Scientist: The target is an inovirus Gp2 family protein from Shewanella, possibly just one domain of it, and the binder is a nanobody.

Target sequence: MKYACRKTEFNYQGAVYPVPDGHLGWYRDILVACLGQLDAVLSYTSKAFVLRFDCHMTGFCDNNALIATFRRRLFKKLGRHYPDLLVGYLWVREIEKAKSQHYHFVFLVDADRIPTANVFLMAATHVWERLTDIHPHIPKNPYYLVKRGDRAQHEEVIKRISYLAKERGKGYRSAQAKDYGASRIKIRAVNDPIY

Starting nanobody: EVQLVESGGGLVQPGGSLTLSCAASGFSISGFTMAWYRQAPGKKRELVAFITDEGVPLYMDSVKGRFTISRDNAKNSVYLQMNSLRAEDTAVYYCAAFKSNTGWRSWGQGTLVTVSS

Computed backbone of the complex, before any changes:
């Protein structure tokens, strides 16, 4: 994540998408990472839940070790009931006026396997509370369903998650820590044996 | 003084129903997440359901479709409707309140639910 863009449009794979409040500065790498992982998940499954989940801390930490632990424990918990569950993710680190760190998650979850987003959100809440003693915030519309081949899927994702790419609140970390992280699911090959 | 008082526990047959109530005093539940936890003998307390300050309900997998959490901010109360009860639902049920993204919380004293086989 090197340079913020201040354009109000985002060019991606030959198409142009509006970026709400793009004049305030945003990072292309974050949007590309999120859309790339959505495409990767949808290359294996017919539909996915796109879930938002916000995790706040009560203090400052200059690294991302807690998020790595949270993700690992969450995937272990889900795997007990849904072996080999496909979960893509993007997280973004922000700090609010020298008080506390905020982690914003987007989870991209195989909706052919998990019957509802409720199952995922309950597991995420449980794991975060066990690690931090903080009840996380669940927004009113915490997820939506995206189907493979939906005509406007990239535009809808950009509209809903572009605020995560904004420049404000990023950069407060050690030199070896990142302001965002993403899953590394590869696009499905045509000759994949599971296919 | 901040208090959460549960009521409605008791003995019920498998397949039966109970409604738990939690009355809050000393604060308004408006702006808080309200939750039900349970603890069976010899087990850790587990989250059963919660309802956000915006009214979004979430449930643990084993109770989804059988239990319904609701809130009435005007009565400063939260409820858990429990249907199709099973022996594994036997536990002490606790009401809790959380201010999201803070460490603030309050717990009730619990109400016993026994589902006899």
């Amino acid at each position: 994540m090197k340079y913020a863009c201040r354009k109000t449009e985002f060019n991606y794979q030959g198409a142009v998408y509006p970026v709400p409040d793009g004049h305030l500065g945003w990072y292309r790498d974050i949007l590309v990472a999120c859309l790339g992982q959505l495409d990767a998940v949808l290359s294996y499954t017919s539909k996915a839940f796109v879930l938002r989940f916000d995790c706040h801390m009560t203090g400052f930490c200059d690294n991302n070790a807690l998020i790595a632990t949270f993700r690992r424990r969450l995937f272990k918990k889900l795997g007990r009931h849904y072996p080999d569950l496909l979960v893509g993710y993007l997280w973004v680190r922000e700090i609010e006026k020298a008080k506390s760190q905020h982690y914003h998650f987007v989870f991209l979850v195989d909706a052919d396997r998990i019957p509802t987003a409720n199952v995922f959100l309950m597991a995420a809440t449980h794991v975060w509370e066990r690690l931090t003693d903080i009840h996380p915030h669940i927004p009113k519309n915490p997820y939506y369903l995206v189907k493979r081949g939906d005509r406007a899927q990239h535009e809808e994702v950009i509209k809903r998650i572009s605020y995560l790419a904004k420049e404000r609140g990023k950069g407060y970390r050690s030199a070896q820590a990142k302001d965002y992280g993403a899953s590394r699911i590869k696009i499905r090959a045509v000759n994949d044996p599971i296919y | 003084e901040v208090q959460l008082v549960e009521s409605g526990g008791g003995l019920v047959q498998p397949g039966g129903s109970l409604t738990l109530s939690c009355a809050a005093s000393g604060f308004s539940i408006s702006g808080f997440t309200m939750a039900w936890y349970r603890q069976a003998p010899g087990k850790k307390r587990e989250l059963v359901a919660f309802i956000t300050d915006e009214g979004v309900p979430l449930y643990m997998d084993s109770v989804k479709g059988r239990f319904t959490i609701s809130r009435d901010n005007a009565k400063n109360s939260v409820y858990l409707q429990m249907n199709s009860l099973r022996a594994e639902d036997t536990a002490v049920y606790y009401c809790a309140a959380f201010k999201s993204n803070t460490g603030w919380r309050s717990w009730g004293q619990g109400t016993l639910v026994t589902v006899s086989s």

Numbering runs sequentially along each chain, with no antibody scheme. What is the site like?

Colleague: It combines a helical face of the target, including N118, L121, M122, T125 and E129, with a loop from D133 to P142 and the nearby strand residue H56. The nanobody's CDR2 and framework cover the helical face, while all three CDRs reach the loop. All structures and outcomes here come from computation, not measurement.

Scientist: Each mutant is made from the best design so far, the template. How does L58F/T102N do?

Colleague: It ranks worse. In the template, L58 of CDR2 rests against the target's N118, L121 and M122, while T102 of CDR3 only grazes D133, I134 and H135. The mutant cannot be placed reliably, so its contacts are unknown. A rigid ring may fit the helix less well than leucine, but either change could be responsible.

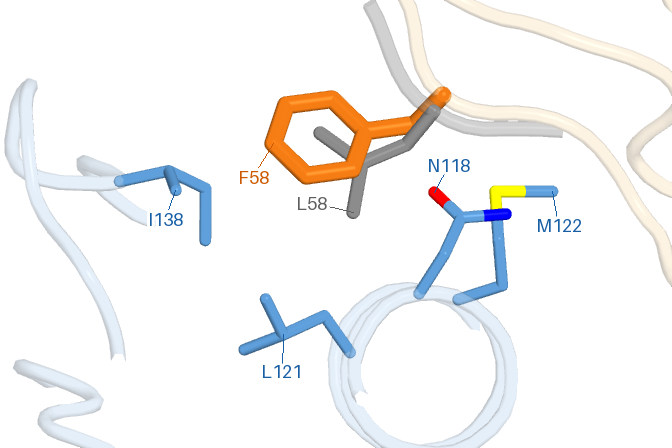
L58F is shown with the old side chain in gray, the new one in orange, and target residues N118, L121, M122 and I138 in blue. These views use one predicted model apiece and draw its polar contacts as dashes; the text goes by what most predictions agree on, which may be fewer bonds.

Scientist: What about F50N, in CDR2?

Colleague: That mutant is predicted to bind worse. The binder's F50 lies against the target's M122, T125, H135 and I138, spanning helix and loop. Asparagine is smaller and polar, so it probably cannot cover this largely nonpolar patch, though there is no dependable model of where it sits.

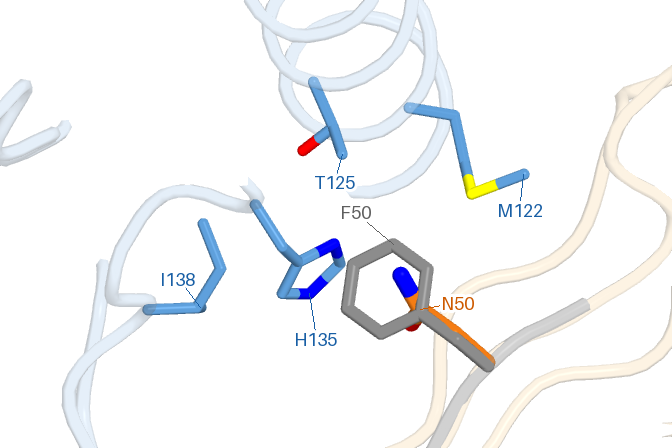
F50N is overlaid on the template's pose beside target M122, T125, H135 and I138.

Scientist: And L58W/T102Y?

Colleague: It is inferior by the score, and its placement is uncertain. Large aromatics replace both the leucine on the target helix and the threonine beside the target loop. Crowding at binder position 58 would explain both this result and the phenylalanine one, but position 102 changes each time too.

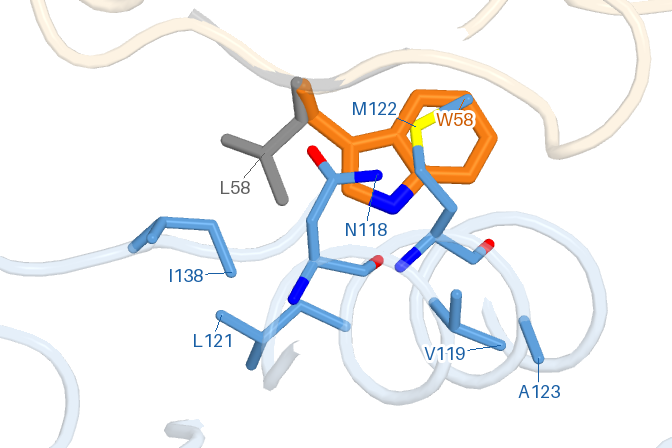
L58W is superimposed on the template's pose near target N118, L121, M122 and I138.

Scientist: What does R105P do in CDR3?

Colleague: It ranks worse. The binder's R105 leans on the target's D133 and hydrogen-bonds to its backbone. Proline cannot donate that bond and also restricts the binder's own backbone. Either effect might matter in this template, and without a trustworthy pose they cannot be separated.

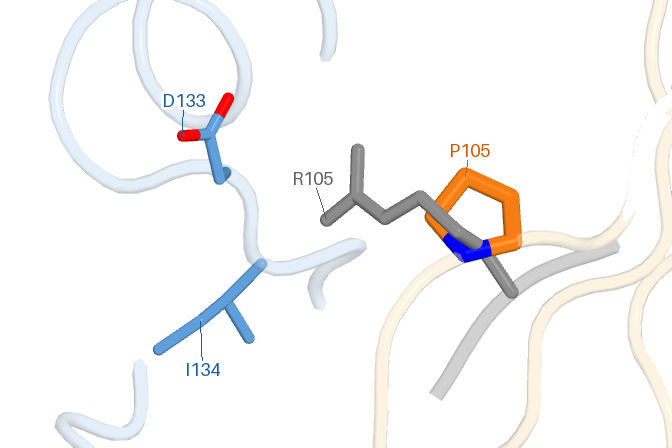
R105P is laid over the template's pose next to target D133 and I134.

Scientist: How does F50E/V56P fare?

Colleague: Predicted binding is worse, with no clear docking arrangement. Both changes are in CDR2, where F50 covers the patch around the target's M122 and I138, and V56 touches its K140. Burying glutamate's charge is generally costly, which fits the idea that position 50 needs a hydrophobic group. The proline may also distort CDR2.

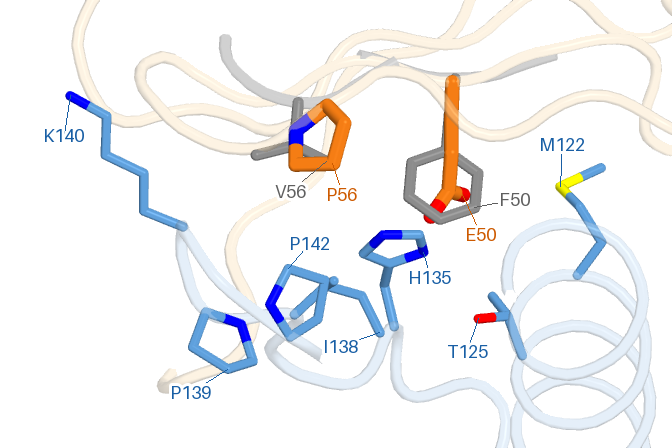
F50E/V56P is overlaid on the template's pose with target M122, T125, H135, I138 and K140.

Scientist: What happens with S28T, in CDR1?

Colleague: It ranks about the same, so the template stays. Neither serine nor threonine makes a lasting contact with the target here, and the added methyl group presumably has nothing to act on.

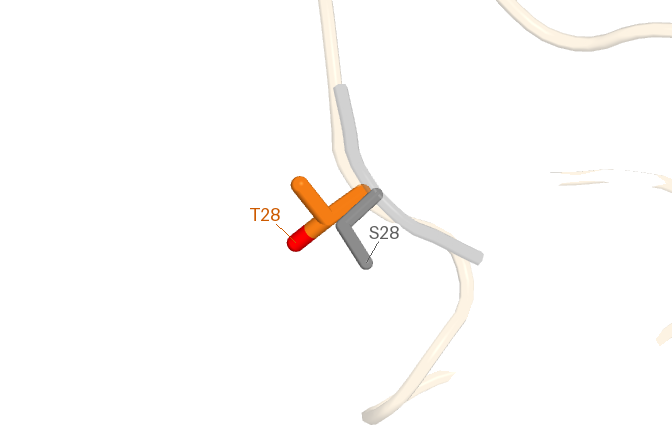
S28T is shown with no target residue near enough to draw.

Scientist: And T52A, in CDR2?

Colleague: This one ranks worse. The binder's T52 only brushes the target's I138, and the mutant's pose is unresolved, so contacts do not explain the result. Threonine might help hold CDR2 in shape.

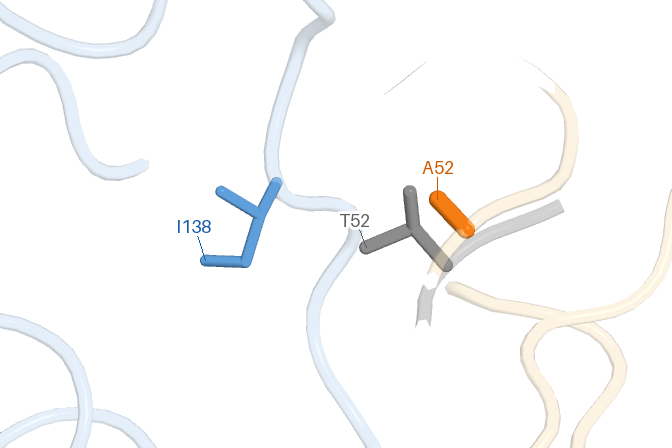
T52A appears beside target I138.

Scientist: What comes of T33L, in CDR1?

Colleague: By the score, it is inferior. The binder's T33 sits against the target's H135, which the binder's F50 and F98 also touch. Leucine is longer and has no hydroxyl, so it may suit this confined spot beside a histidine poorly. Its own contacts cannot be assigned.

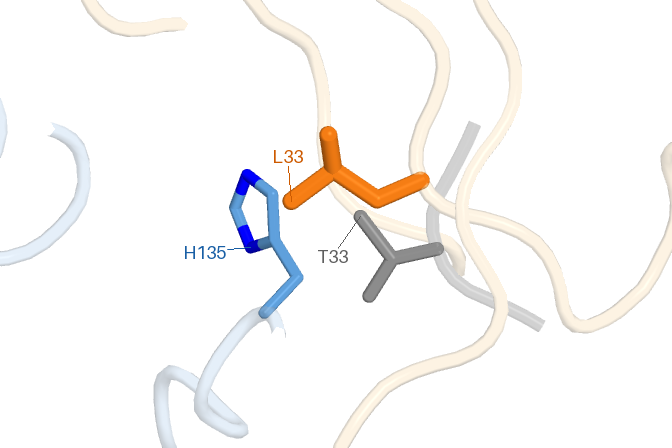
T33L is drawn with target H135.

Scientist: How about T52M/N101S?

Colleague: The pair is predicted to bind worse and has no reliable pose. In CDR3, N101 touches and hydrogen-bonds to the target's H56, and its backbone bonds to that of H135. Serine shortens that side chain, while methionine lengthens the one skimming the target's I138. Since T52A also ranks worse, losing the threonine may be enough, but neither change is isolated.

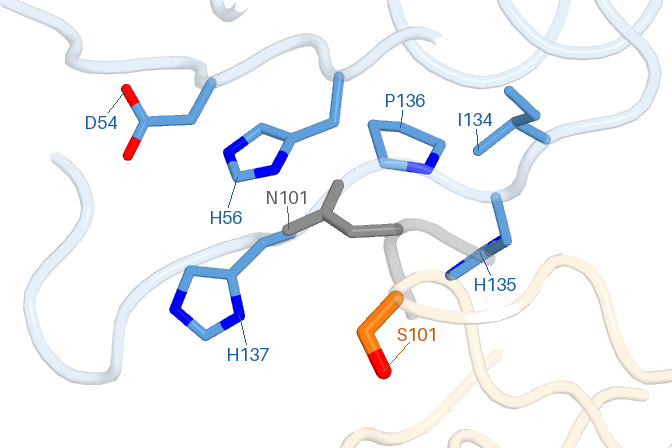
N101S is superimposed on the template's pose near target H56, H135, P136 and H137.

Scientist: And E54G/N101Y?

Colleague: It also ranks worse. Glycine removes the CDR2 side chain that hydrogen-bonds to the backbone of the target's K140. Tyrosine puts a large ring where asparagine meets the target's H56 and H135. Crowding there is plausible, but the mutant's placement is too uncertain to show it.

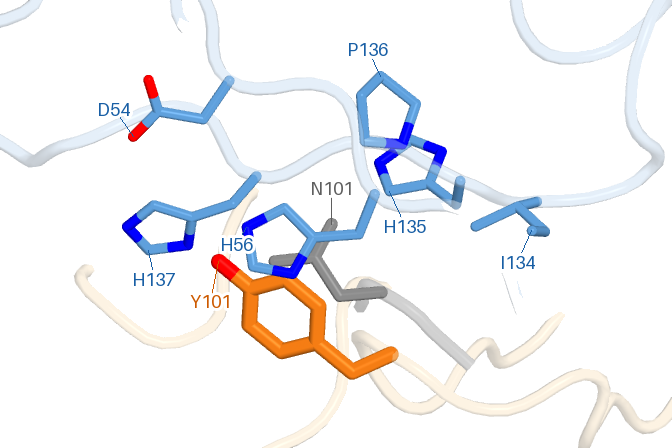
N101Y is laid over the template's pose near target H56, H135, P136 and H137.

Scientist: What does G103P do in CDR3?

Colleague: It ranks far better and becomes the template. Glycine lightly touches the target's T58 and D133, and proline only skims D133 and I134, so direct contact hardly explains the gain. Proline may instead steady CDR3 in a shape that suits the target loop. Elsewhere, binder T33 gains a hydrogen bond to target H135, binder Y37 loses its bond to target E129, and binder R105 stops leaning on target D133.

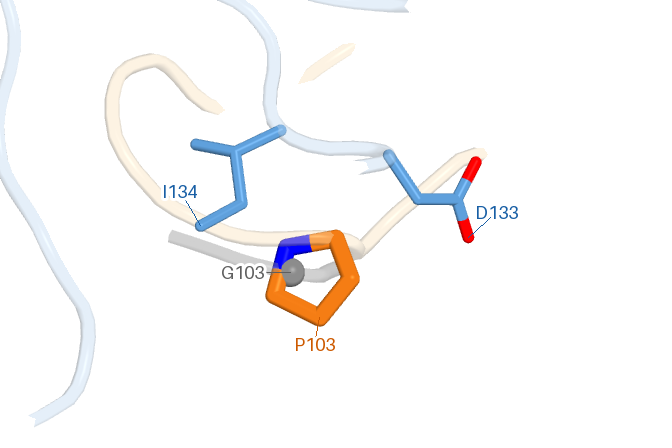
G103P is shown beside target D133 and I134.

Scientist: With that proline in place, how does V56Q/T102W do?

Colleague: It is predicted to bind far worse. In this template, the binder's V56 rests on the target's P142, and T102 makes a backbone-to-backbone hydrogen bond with the target's H135. Glutamine brings polarity to a nonpolar contact, and tryptophan's bulk may push the backbones apart. Both are inferences, as the mutant has no credible pose.

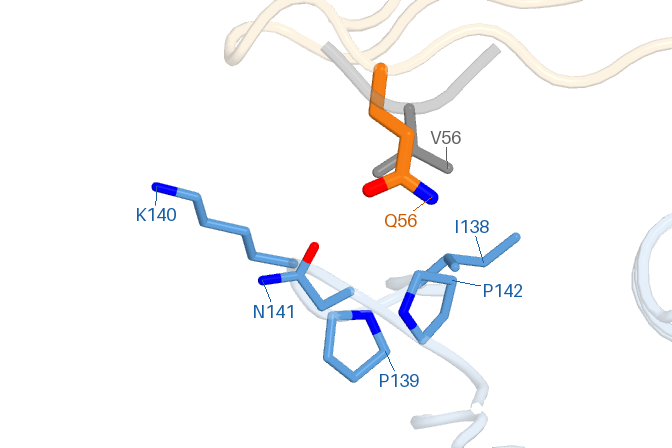
V56Q appears alongside the target stretch from I138 to P142.

Scientist: What about F98R/N101G, both in CDR3?

Colleague: That mutant is far superior by the score, and both changes are carried forward. F98 lies against the target's H135. Arginine keeps that contact and adds a salt bridge to E129 and a hydrogen bond to the backbone of D133, so its long chain and positive tip appear well matched to this acidic edge. Glycine at 101 gives up the contacts with target H56 but retains the backbone bond to H135. Meanwhile, binder P103 settles against target D133, and binder R105 loses its bond there. The arginine is the tempting explanation, but neither change appears alone.

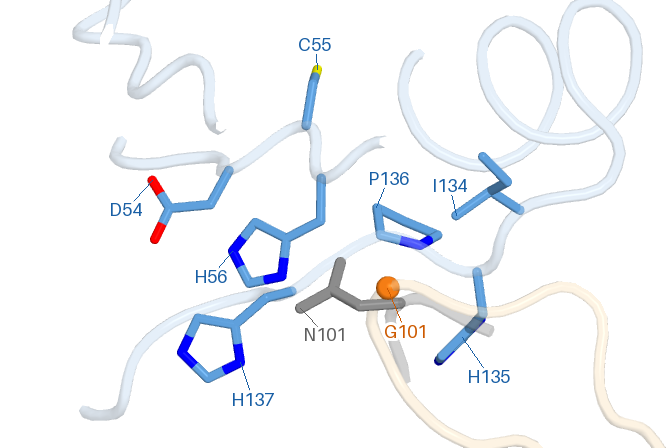
N101G is drawn with target residues including H56, H135, P136 and H137.

Scientist: How does T102S compare with this new template?

Colleague: It ranks about level and is not kept. Both residues bond through their backbone to that of the target's H135, so threonine's methyl group seems dispensable.

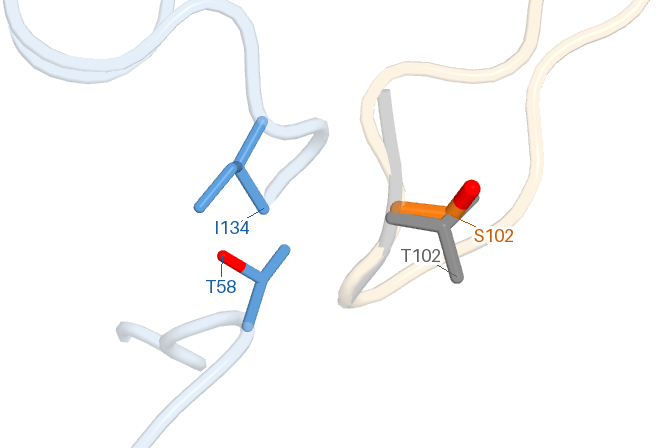
T102S is shown near target T58 and I134.

Scientist: And P57L/S100T?

Colleague: Predicted binding is essentially unchanged, and the template stands. Position 57 in CDR2 just grazes the target's N118 with either residue. In CDR3, threonine keeps serine's contact with target H137 but loses its hydrogen bond to the backbone of P136. The binder's E54 switches its hydrogen bond from the target's K140 backbone to H137, and framework K64 loses contact with target N118. These shifts may be minor or may cancel.

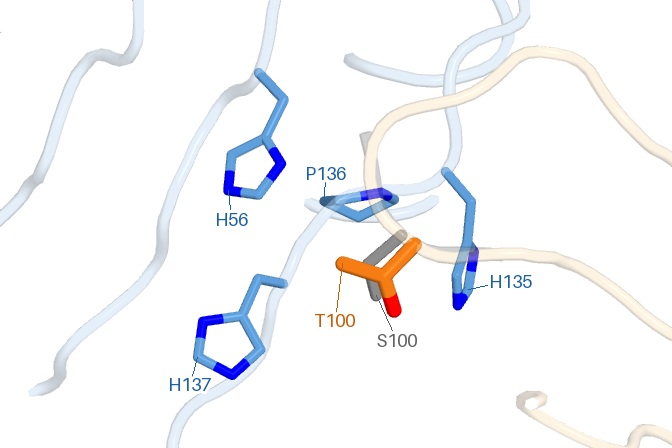
S100T appears with target H56, H135, P136 and H137.

Scientist: What is the result for E54G/S100T?

Colleague: It ranks about the same, so neither change is adopted. The hydrogen bonds to the target backbone at K140 and P136 both go. The binder's G54 scarcely reaches K140, while T100 still rests on H137. Those bonds therefore seem to add little here. This hints that tyrosine is the trouble in E54G/N101Y, though the templates differ.

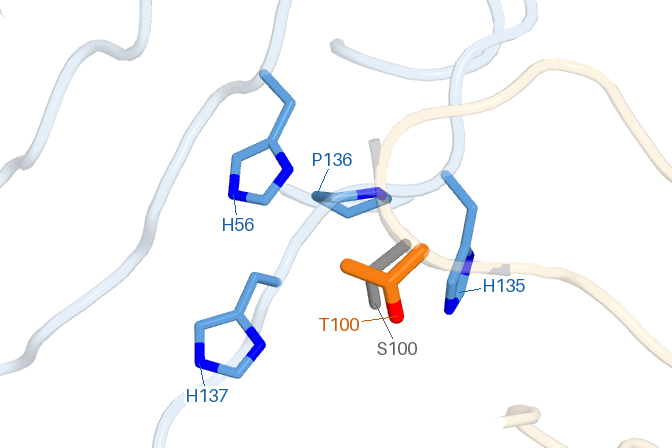
S100T is drawn beside target H56 and the stretch from H135 to H137.

Scientist: And Y59F, in CDR2?

Colleague: It is comparable by the score, and the template is retained. The hydrogen bond to the target's N118 comes from this residue's backbone, so it survives removal of the tyrosine hydroxyl.

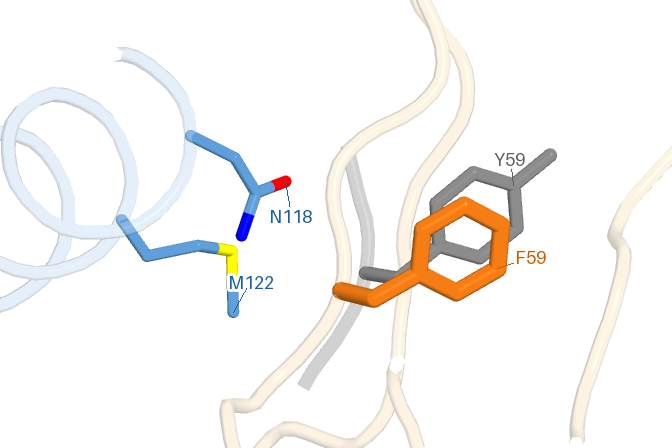
Y59F is shown with target N118 and M122.

Scientist: Which design is best overall?

Colleague: The one carrying F98R/N101G/G103P, which ranks far better than the start and has a confidently predicted interface.

Its sequence is: EVQLVESGGGLVQPGGSLTLSCAASGFSISGFTMAWYRQAPGKKRELVAFITDEGVPLYMDSVKGRFTISRDNAKNSVYLQMNSLRAEDTAVYYCAARKSGTPWRSWGQGTLVTVSS

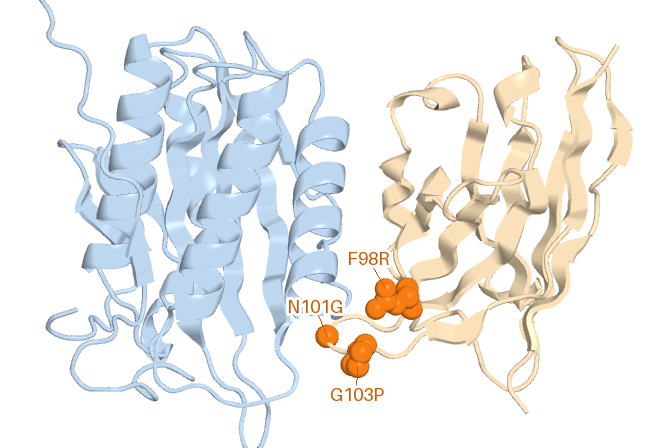
The whole final complex shows the target in pale blue and the binder in pale orange, with orange spheres marking F98R/N101G/G103P.

Scientist: So what does this target want from a binder?

Colleague: The predictions favor hydrophobic cover around the target's M122, supplied by the binder's L47, F50 and L58, with V56 against the target's P142. They also favor a CDR3 that pairs its backbone with the target's H135 through small residues: glycine at 101, and threonine or serine at 102. Proline at 103 gives the one large gain traced to a single change. Arginine at 98, favored together with that glycine, reaches the target's E129 and D133, while the small, polar T33 of the binder bonds to H135.

On the binder, the predictions argue against polar replacements for F50, leucine at 33, replacing T52, and proline at 105. Aromatics at 58, 101 or 102, and proline or glutamine at 56, also look unfavorable, though that evidence comes only from paired changes. The changes at 28, 57, 59 and 100 make little difference, as does glycine at 54 in the final template, so those positions seem to offer more freedom.